We started with a nanobody that sat against a D-lyxose/D-mannose family sugar isomerase from Candidatus Anammoximicrobium sp., mainly through its CDR1 and CDR2 loops. Every structure and binding effect here was computed, not measured.

The target sequence: MVDKAREAYFDMFRRFQYPISDKLQKEMWVLDFGLGDFAHVGMAGIIWLNRQDYKYFGHEIYLLPGQMIPEHSHLPTAKGAAKMESWQPRRGMIYTFGEGEPTPEFLDKIPASQRDIVKSRHCTPLGIDEVADLNRLTAWHFMVAGPAGALVTEYGTFHDMDGLRFSNPKAKL

The starting nanobody: QVQLQESGGGLVQPGGSLRLSCAASGTKYSIPIMGWYRQAPGKERELVASIDIFRNTKYAESVEGRFTISRDNVKNTLYLQMNSLKPEDTAMYYCRDEYSGSWGQGTQVTVSS

Modelled complex:
């Protein structure tokens, strides 16, 4: 079953002409956040690095067409400060949602199962060559891939999973 | 339900090494956090080491520097490399999916002269 979910991403990688390296084949992980709606709420990724000692994190996020990472925040932990992060699409585009004045014209980009749950209502579409930052430490945020899917580089500070919180009480890692 | 099967236990002399494996099946997706626990007769089950998909590890003080936890995210396989084994490491070793709470059946490690 993990192999079947992974194949959807590899098909997307071929469509995007993204190299399927040996490392990607051996290390890419896939999650549905326990929500049972993988087609709309889920992700894949691969960790480049996560350095507690030097406090930085590098991650590639892979999202199928219309796929959402559920809304989350990062709190400080015993291992370090709250995670700061930035996102850069390498292929496709994402709708980034965060704090700010609501943008109701983008509400239909959010999967129907999540629309009444999310707290972040301000959407900034982000295309290739653009970078967006988390606008405030501990802020709620999420992203949704555009119609072609997305390959997104995440730059960040140290990621401690103990600090991760979801606004959806059913979501978990 | 996630099914977990440990292997790699056995009898080894003090100072020796063993590598434990835990194969996961029955899951559609990667397991976010996995751990190794151990239980000696008459004692409570204790955490030995854990690892998450972001490469964060935790180790019991008694094994730090001697044991190394690792994982294969694609196969959902968990490993424990145990070096410089001591008689006090003798226990049944269990794999756990920390997300679902599922346990494996265990593999016996015995360190004896």
């Amino acid at each position: 079953m993990v192999d079947k979910a992974r194949e959807a991403y590899f098909d997307m990688f071929r469509r995007f002409q993204y190299p399927i390296s040996d490392k990607l084949q051996k290390e890419m992980w896939v999650l549905d956040f326990g929500l049972g709606d993988f087609a709309h709420v889920g992700m894949a990724g691969i960790i480049w690095l996560n350095r507690q000692d030097y406090k930085y994190f590098g991650h590639e996020i892979y999202l199928l067409p219309g796929q959402m990472i559920p809304e989350h925040s990062h709190l400080p932990t015993a291992k370090g400060a709250a995670k700061m992060e930035s996102w850069q699409p390498r292929r496709g585009m994402i709708y980034t949602f965060g704090e700010g004045e609501p943008t109701p014209e983008f509400l239909d980009k959010i999967p129907a199962s999540q629309r009444d749950i999310v707290k972040s209502r301000h959407c900034t579409p982000l295309g290739i060559d653009e970078v967006a930052d988390l606008n405030r430490l501990t802020a709620w945020h999420f992203m949704v891939a555009g119609p072609a899917g997305a390959l997104v580089t995440e730059y960040g500070t140290f990621h401690d999973m103990d600090g991760l919180r979801f606004s959806n009480p059913k979501a978990k890692l | 339900q996630v099914q977990l099967q440990e292997s790699g236990g056995g009898l080894v002399q003090p100072g020796g090494s063993l590598r434990l494996s835990c194969a996961a099946s029955g899951t559609k997706y990667s397991i976010p956090i996995m751990g190794w626990y151990r239980q000696a007769p008459g004692k409570e089950r204790e955490l030995v080491a854990s690892i998450d998909i972001f490469r964060n590890t935790k180790y019991a003080e008694s094994v730090e520097g001697r044991f190394t936890i690792s994982r294969d995210n694609v196969k959902n396989t968990l490993y424990l490399q145990m070096n410089s084994l001591k008689p006090e490491d003798t226990a049944m070793y269990y794999c756990r999916d920390e997300y679902s709470g599922s346990w494996g059946q265990g593999t016996q490690v015995t360190v004896s002269s």

We numbered each chain sequentially, without an antibody scheme. CDR1 lay along target residues Trp29 to Asp32, hydrogen-bonding to the backbone of that strand. In CDR2, the binder's Ile53 and Phe54 covered a largely hydrophobic surface, while its Arg55 and Lys58 formed salt bridges with target Glu27 and Asp162. CDR3 reached target Lys172.

Our first candidate carried S30N and Y99L. Binder Ser30 had rested on target Trp29 and hydrogen-bonded to the backbone of target Val30, while Tyr99 in CDR3 leaned on target Lys172. Computed binding went up, and this became the running best. Both new residues kept those contacts, and binder Asn56 lost touch with target Phe158, so the contacts did not explain the gain.

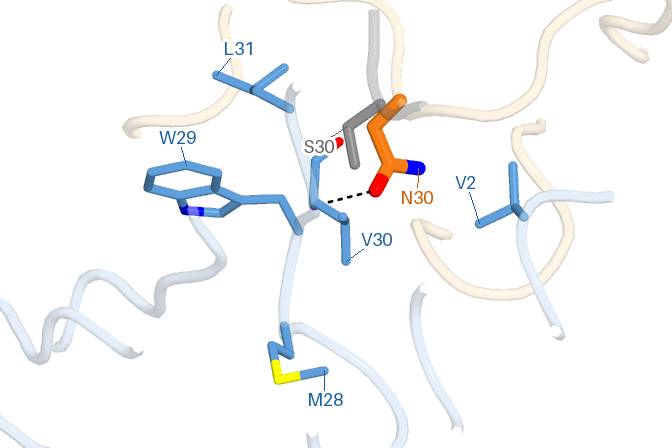
S30N, with the old side chain gray, the new one orange, and target residues including Trp29 and Val30 blue. Throughout, dashed lines are the polar contacts of just the one model drawn; the text follows the consensus of the predictions, so the two can differ.

Onto that design went T27R, K28N and F54D. Binder Thr27 had grazed target Met1 and Val2, and its neighbor Lys28 lay against that methionine. Binder Phe54 sat among target Trp29, Ile47, His159, Met161 and Leu173. This was a far poorer predicted binder, with no reliable pose. Burying a carboxylate among greasy side chains was a plausible cause, though the CDR1 mutations may have contributed.

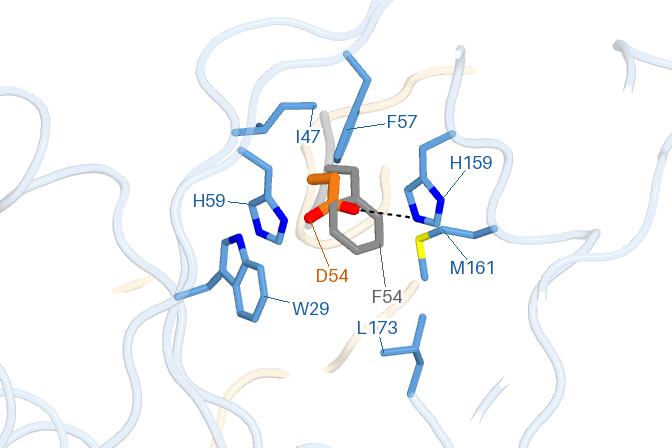
F54D amid target Trp29, Ile47, Phe57, His159, Met161 and Leu173.

Next came Y29E with F54K, replacing the same phenylalanine and a CDR1 tyrosine that touched target Ala5, Val30, Asp32 and Phe38. Computed binding fell steeply, and the nanobody could not be placed with confidence. Both sites had traded a ring for a charge, and the glutamate may also have been repelled by target Asp32.

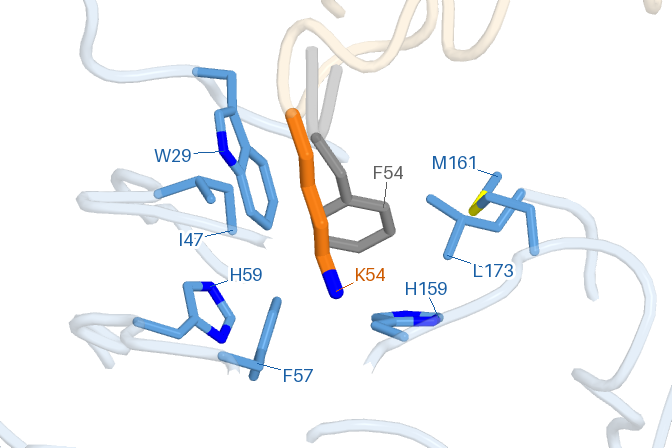
F54K laid onto the earlier design's pose, near target Ile47, His159 and Met161.

What about P32Y and F54W? Binder Pro32 lay against target Leu31 and Leu173, sharing the latter with binder Phe54. The result was a much poorer predicted binder, without a dependable model of the complex. Two enlarged side chains may have crowded one surface, and losing proline could have reshaped CDR1.

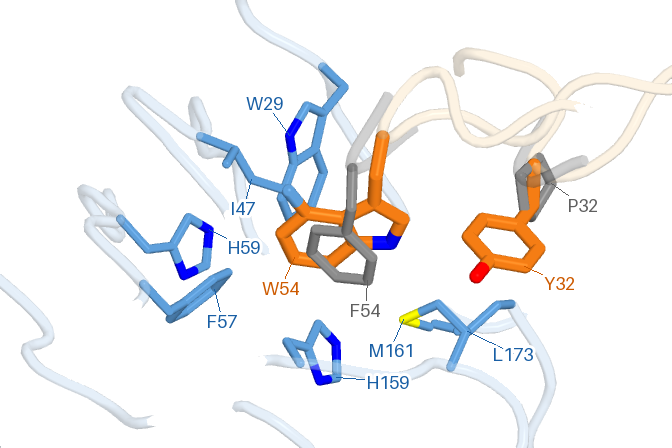
F54W and P32Y, with target Trp29, Ile47, Met161 and Leu173.

Another candidate combined N30S, F54Y and N56S. Binder Asn30 held the target strand, Phe54 occupied its hydrophobic site, and binder Asn56 hydrogen-bonded to target Asn50. Computed binding went down. Serine at 30 kept the strand contacts, but the tyrosine missed target Leu173, and serine at 56 gave up the hydrogen bond, only brushing target Lys79. Either loss could have mattered.

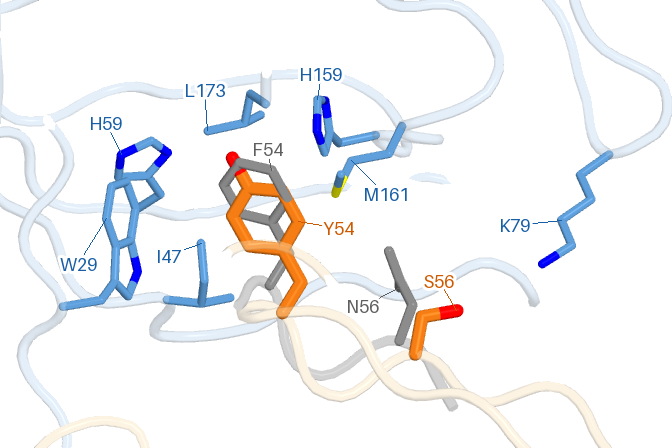
F54Y and N56S, with target Ile47, Lys79, His159, Met161 and Leu173.

D52V and I53W changed neighbors in CDR2, where Asp52 had touched target Met161 and Ile53 had covered target Trp29 and Leu31. Computed binding dropped sharply. The valine made no lasting contact, and the tryptophan lay on target His159, Met161, Leu164 and Leu173. Although binder Leu99 gained target Leu173, binder Phe54 lost target Ile47, His159 and Met161, suggesting that the big indole had displaced it.

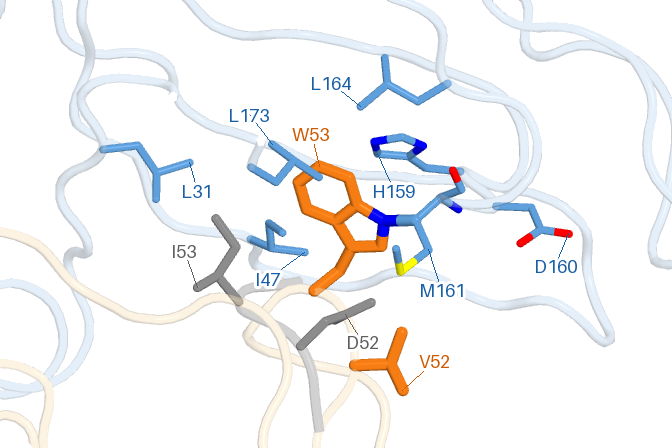
I53W and D52V, with target His159, Met161, Leu164 and Leu173.

Then came K28W and I53M, replacing the binder's lysine on target Met1 and its isoleucine on target Trp29 and Leu31. They made a far poorer predicted binder. No trustworthy pose emerged, so we could only guess: flexible methionine may have been a poor substitute for branched isoleucine, or the tryptophan too bulky.

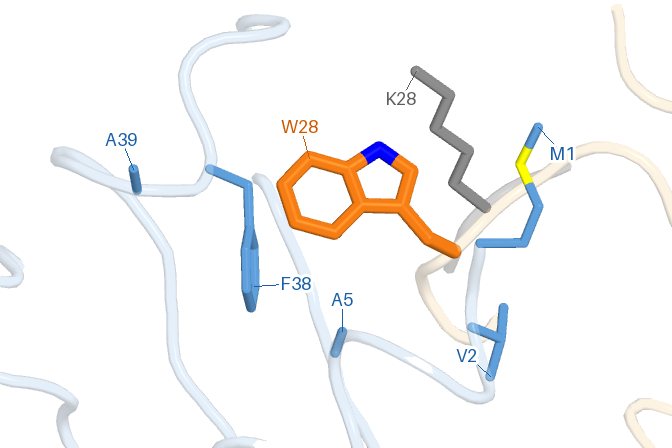
K28W beside target Met1, Val2, Ala5 and Phe38.

Y29M, N30S and I33A all fell in CDR1. Binder Tyr29 had contacted target Ala5, Val30, Asp32 and Phe38, binder Asn30 held the strand, and binder Ile33 touched target Met161. Computed binding rose, and all three entered the running best. The methionine exchanged target Ala5 for Leu31, the serine preserved the strand bonds, and the alanine scarcely reached target Met161. Binder Asn56 regained target Phe158, while binder Pro32 lost target Leu31. A pliable nonpolar chain at 29 may have fitted the strand better, but no mutation was tested alone.

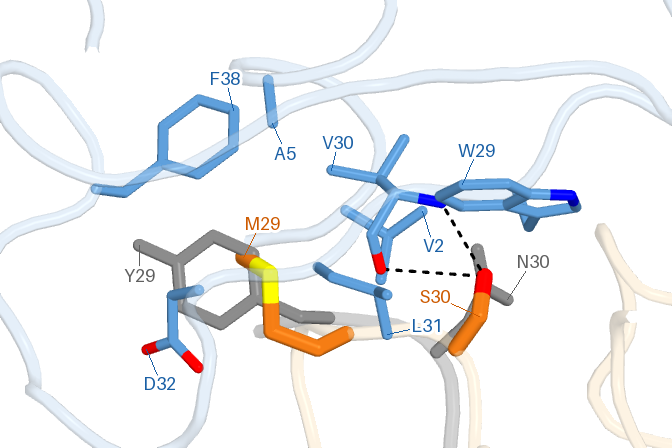
Y29M and N30S along target Trp29, Val30, Leu31, Asp32 and Phe38.

From there, S30G and I53Y altered two binder residues that shared target Trp29, with Ser30 also bonding to target Val30 and Ile53 touching target Leu31. Computed binding went far down, leaving no convincing pose. Glycine may have loosened the loop, and tyrosine may have been too large for the isoleucine's place.

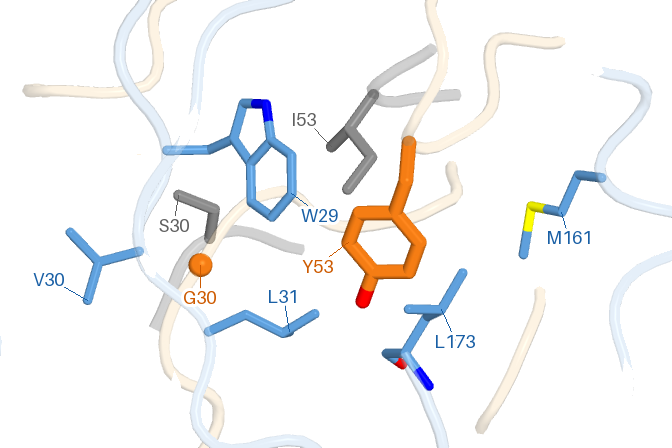
I53Y and S30G, with target Trp29, Val30 and Leu31.

The next candidate brought together I53S, T57V and L99M. Binder Ile53 lay on target Trp29 and Leu31, binder Thr57 skimmed target Lys79, and binder Leu99 met target Lys172 and Leu173. It was a much poorer predicted binder, and its placement was uncertain. Serine would have removed hydrophobic cover from the strand, though the other mutations could have shared the blame.

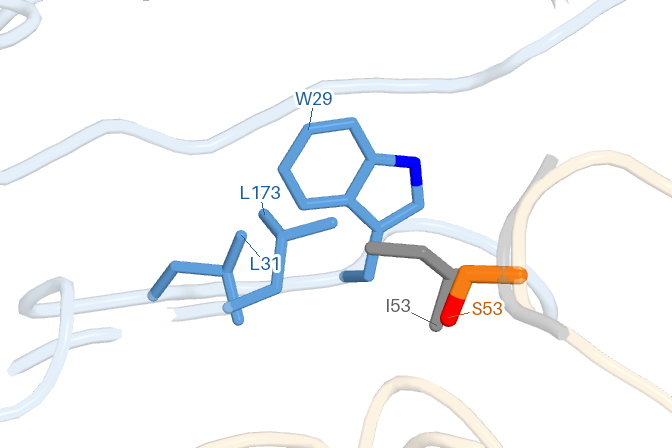
I53S beside target Trp29, Leu31 and Leu173.

P32A and A33P moved a proline one step along CDR1. Binder Pro32 had rested on target Leu173, with binder Ala33 just reaching target Met161. Computed binding fell a long way, and no reliable complex was found. Because proline restricts the backbone, moving it probably changed the shape of the loop.

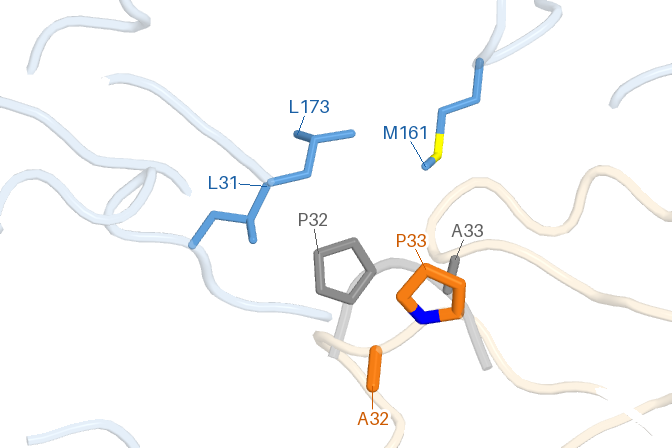
P32A and A33P near target Leu31, Met161 and Leu173.

We then had I53V, N56K and L99M. Binder Ile53 covered the strand and Leu99 touched the target's last two residues, while binder Asn56 lay against target Phe158 and bonded to the backbone of target His159. This proved a far poorer predicted binder, with no settled pose. Valine and methionine were fairly conservative substitutions, so suspicion fell on the long, charged lysine, although even trimming the isoleucine might have been costly.

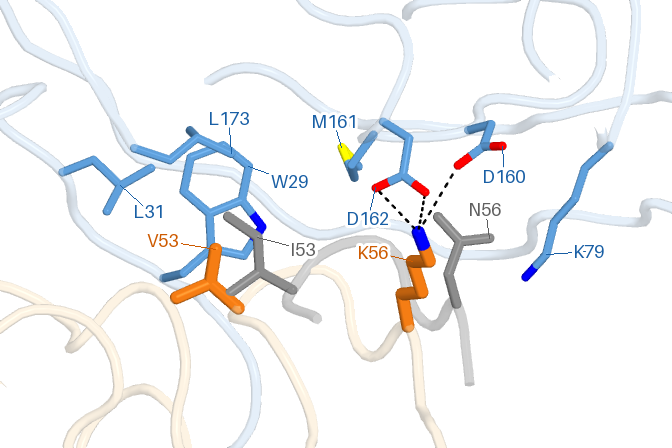
N56K and I53V, with target Trp29, Leu31, Lys79 and Asp160.

F54L and R55Y changed the middle of CDR2. In the running best, Phe54 contacted target Ile47, Phe57, His159, Met161 and Leu173, its backbone bonding to target Asn50. Binder Arg55, though near the like charge of target Lys23, paired with target Glu27 and bonded to the backbone of target Ile47 and Trp48. Computed binding went down heavily. The leucine retained only target Asn50, His159 and Met161. The tyrosine touched target Ile47 and hydrogen-bonded to Glu27, without the salt bridge or backbone bonds, and binder Leu99 lost target Lys172. Thinner packing and weaker polar anchoring probably both counted.

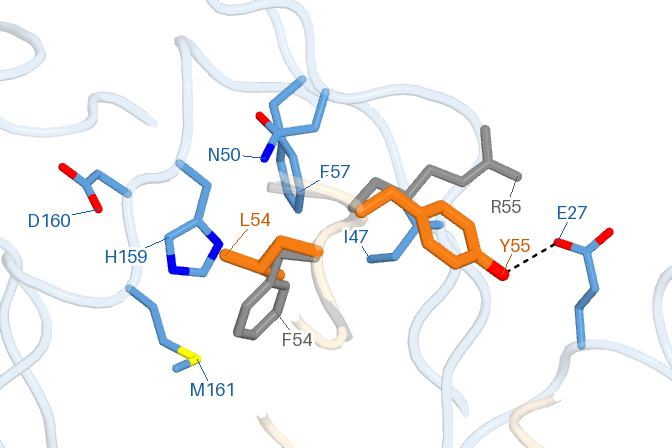
F54L and R55Y among target Glu27, Ile47, Asn50, His159 and Met161.

With D52E and F54R, the binder's aspartate on target Met161 grew longer, and its phenylalanine in the adjoining hydrophobic site became arginine. Out came a much poorer predicted binder that could not be reliably positioned. As with aspartate and lysine, a charge at 54 seemed ill suited to those surroundings.

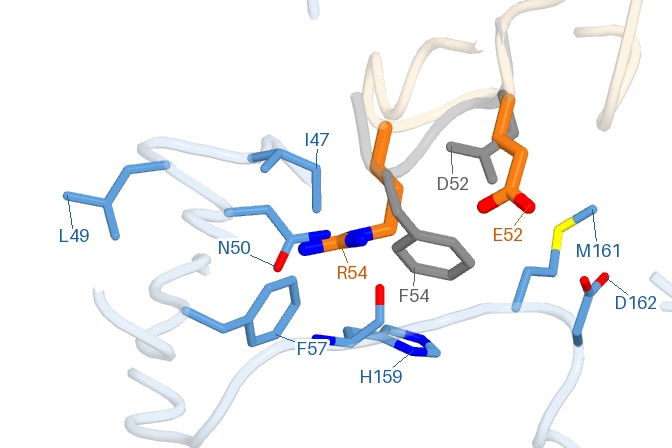
F54R and D52E laid onto the earlier design's pose, with target Ile47, Phe57, Met161 and Asp162.

I53R and R55H replaced the binder's isoleucine on target Trp29 and Leu31 and its arginine paired with target Glu27. Computed binding plunged, and there was no credible pose to inspect. The new arginine would have put charge on a nonpolar patch, while the shorter, mostly neutral histidine was unlikely to keep the salt bridge.

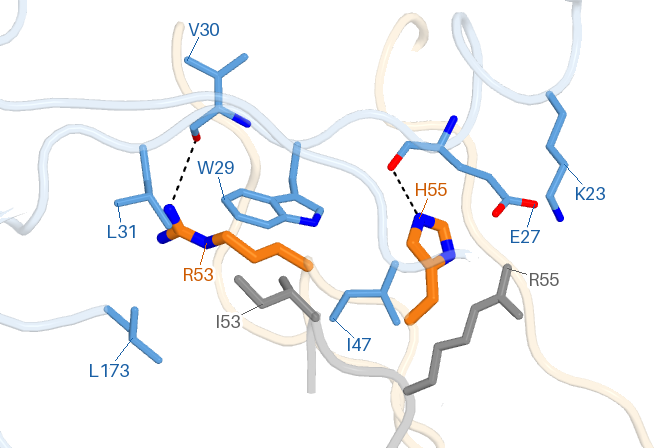
R55H and I53R, with target Lys23, Glu27, Trp29, Leu31 and Ile47.

In another pairing, K28R and D52Y, binder Lys28 had by now no persistent target contact, and binder Asp52 touched target Met161. The candidate was a far poorer predicted binder. The arginine grazed target Ala5 and the tyrosine still met target Met161, but binder Asn56 lost target Phe158, and framework Asn73 lost a hydrogen bond to the backbone of target Glu27. Extra bulk at 52 may have nudged the binder out of position.

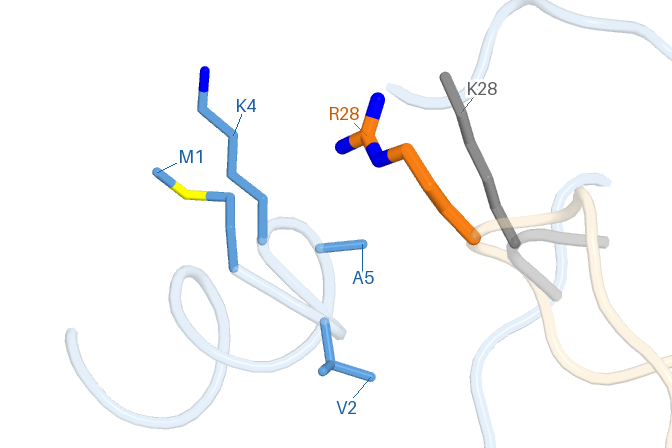
K28R near target Met1, Val2, Lys4 and Ala5.

T27S and S30N took us back to CDR1, where Thr27 had no stable partner and Ser30 held target Trp29 and Val30. Up went computed binding, giving a new running best. The serine at 27 brushed target Met1 and Val2, and the asparagine kept the strand contacts. Binder Pro32 recovered target Leu31 and binder Ile53 gained a backbone hydrogen bond to target Trp29, while framework Asn73 and Val74 lost target Trp29 and Arg6, respectively. The loops may have settled more snugly on the strand, through either mutation or both.

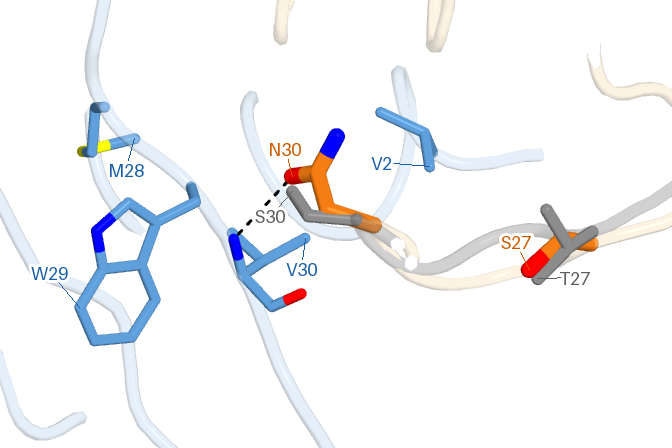
S30N and T27S, with target Val2, Met28, Trp29 and Val30.

That candidate was the best overall. Carrying T27S, Y29M, S30N, I33A and Y99L, it was a far better predicted binder than the start, with a confidently modelled interface.

Its sequence: QVQLQESGGGLVQPGGSLRLSCAASGSKMNIPAMGWYRQAPGKERELVASIDIFRNTKYAESVEGRFTISRDNVKNTLYLQMNSLKPEDTAMYYCRDELSGSWGQGTQVTVSS

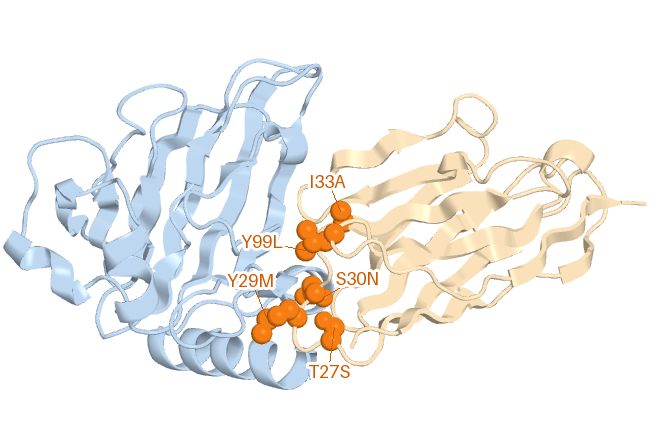
The whole final complex, with the target pale blue, the binder pale orange, and side chains that differ from the start as orange spheres.

So what did this target want? In the binder's CDR2, the predictions favored isoleucine at 53 over target Trp29 and Leu31, and a plain phenyl ring at 54 among target Ile47, Phe57, His159, Met161 and Leu173. Around that core they favored keeping the binder's polar residues: a small Asp52, Asn56 for hydrogen bonds, and Arg55 for target Glu27 and the nearby backbone. Binder Lys58 kept its salt bridge to target Asp162 but was never varied.

The predicted gains came from mutations outside CDR2. They favored a binder with flexible, nonpolar methionine at 29, asparagine or serine at 30 bonding to the target strand, and proline kept at 32, with alanine acceptable at 33 and leucine at 99. They argued against charge at 53 or 54, resizing either residue, adding bulk at 52, or moving the proline. Since every candidate changed several residues at once, each of these preferences remained an inference.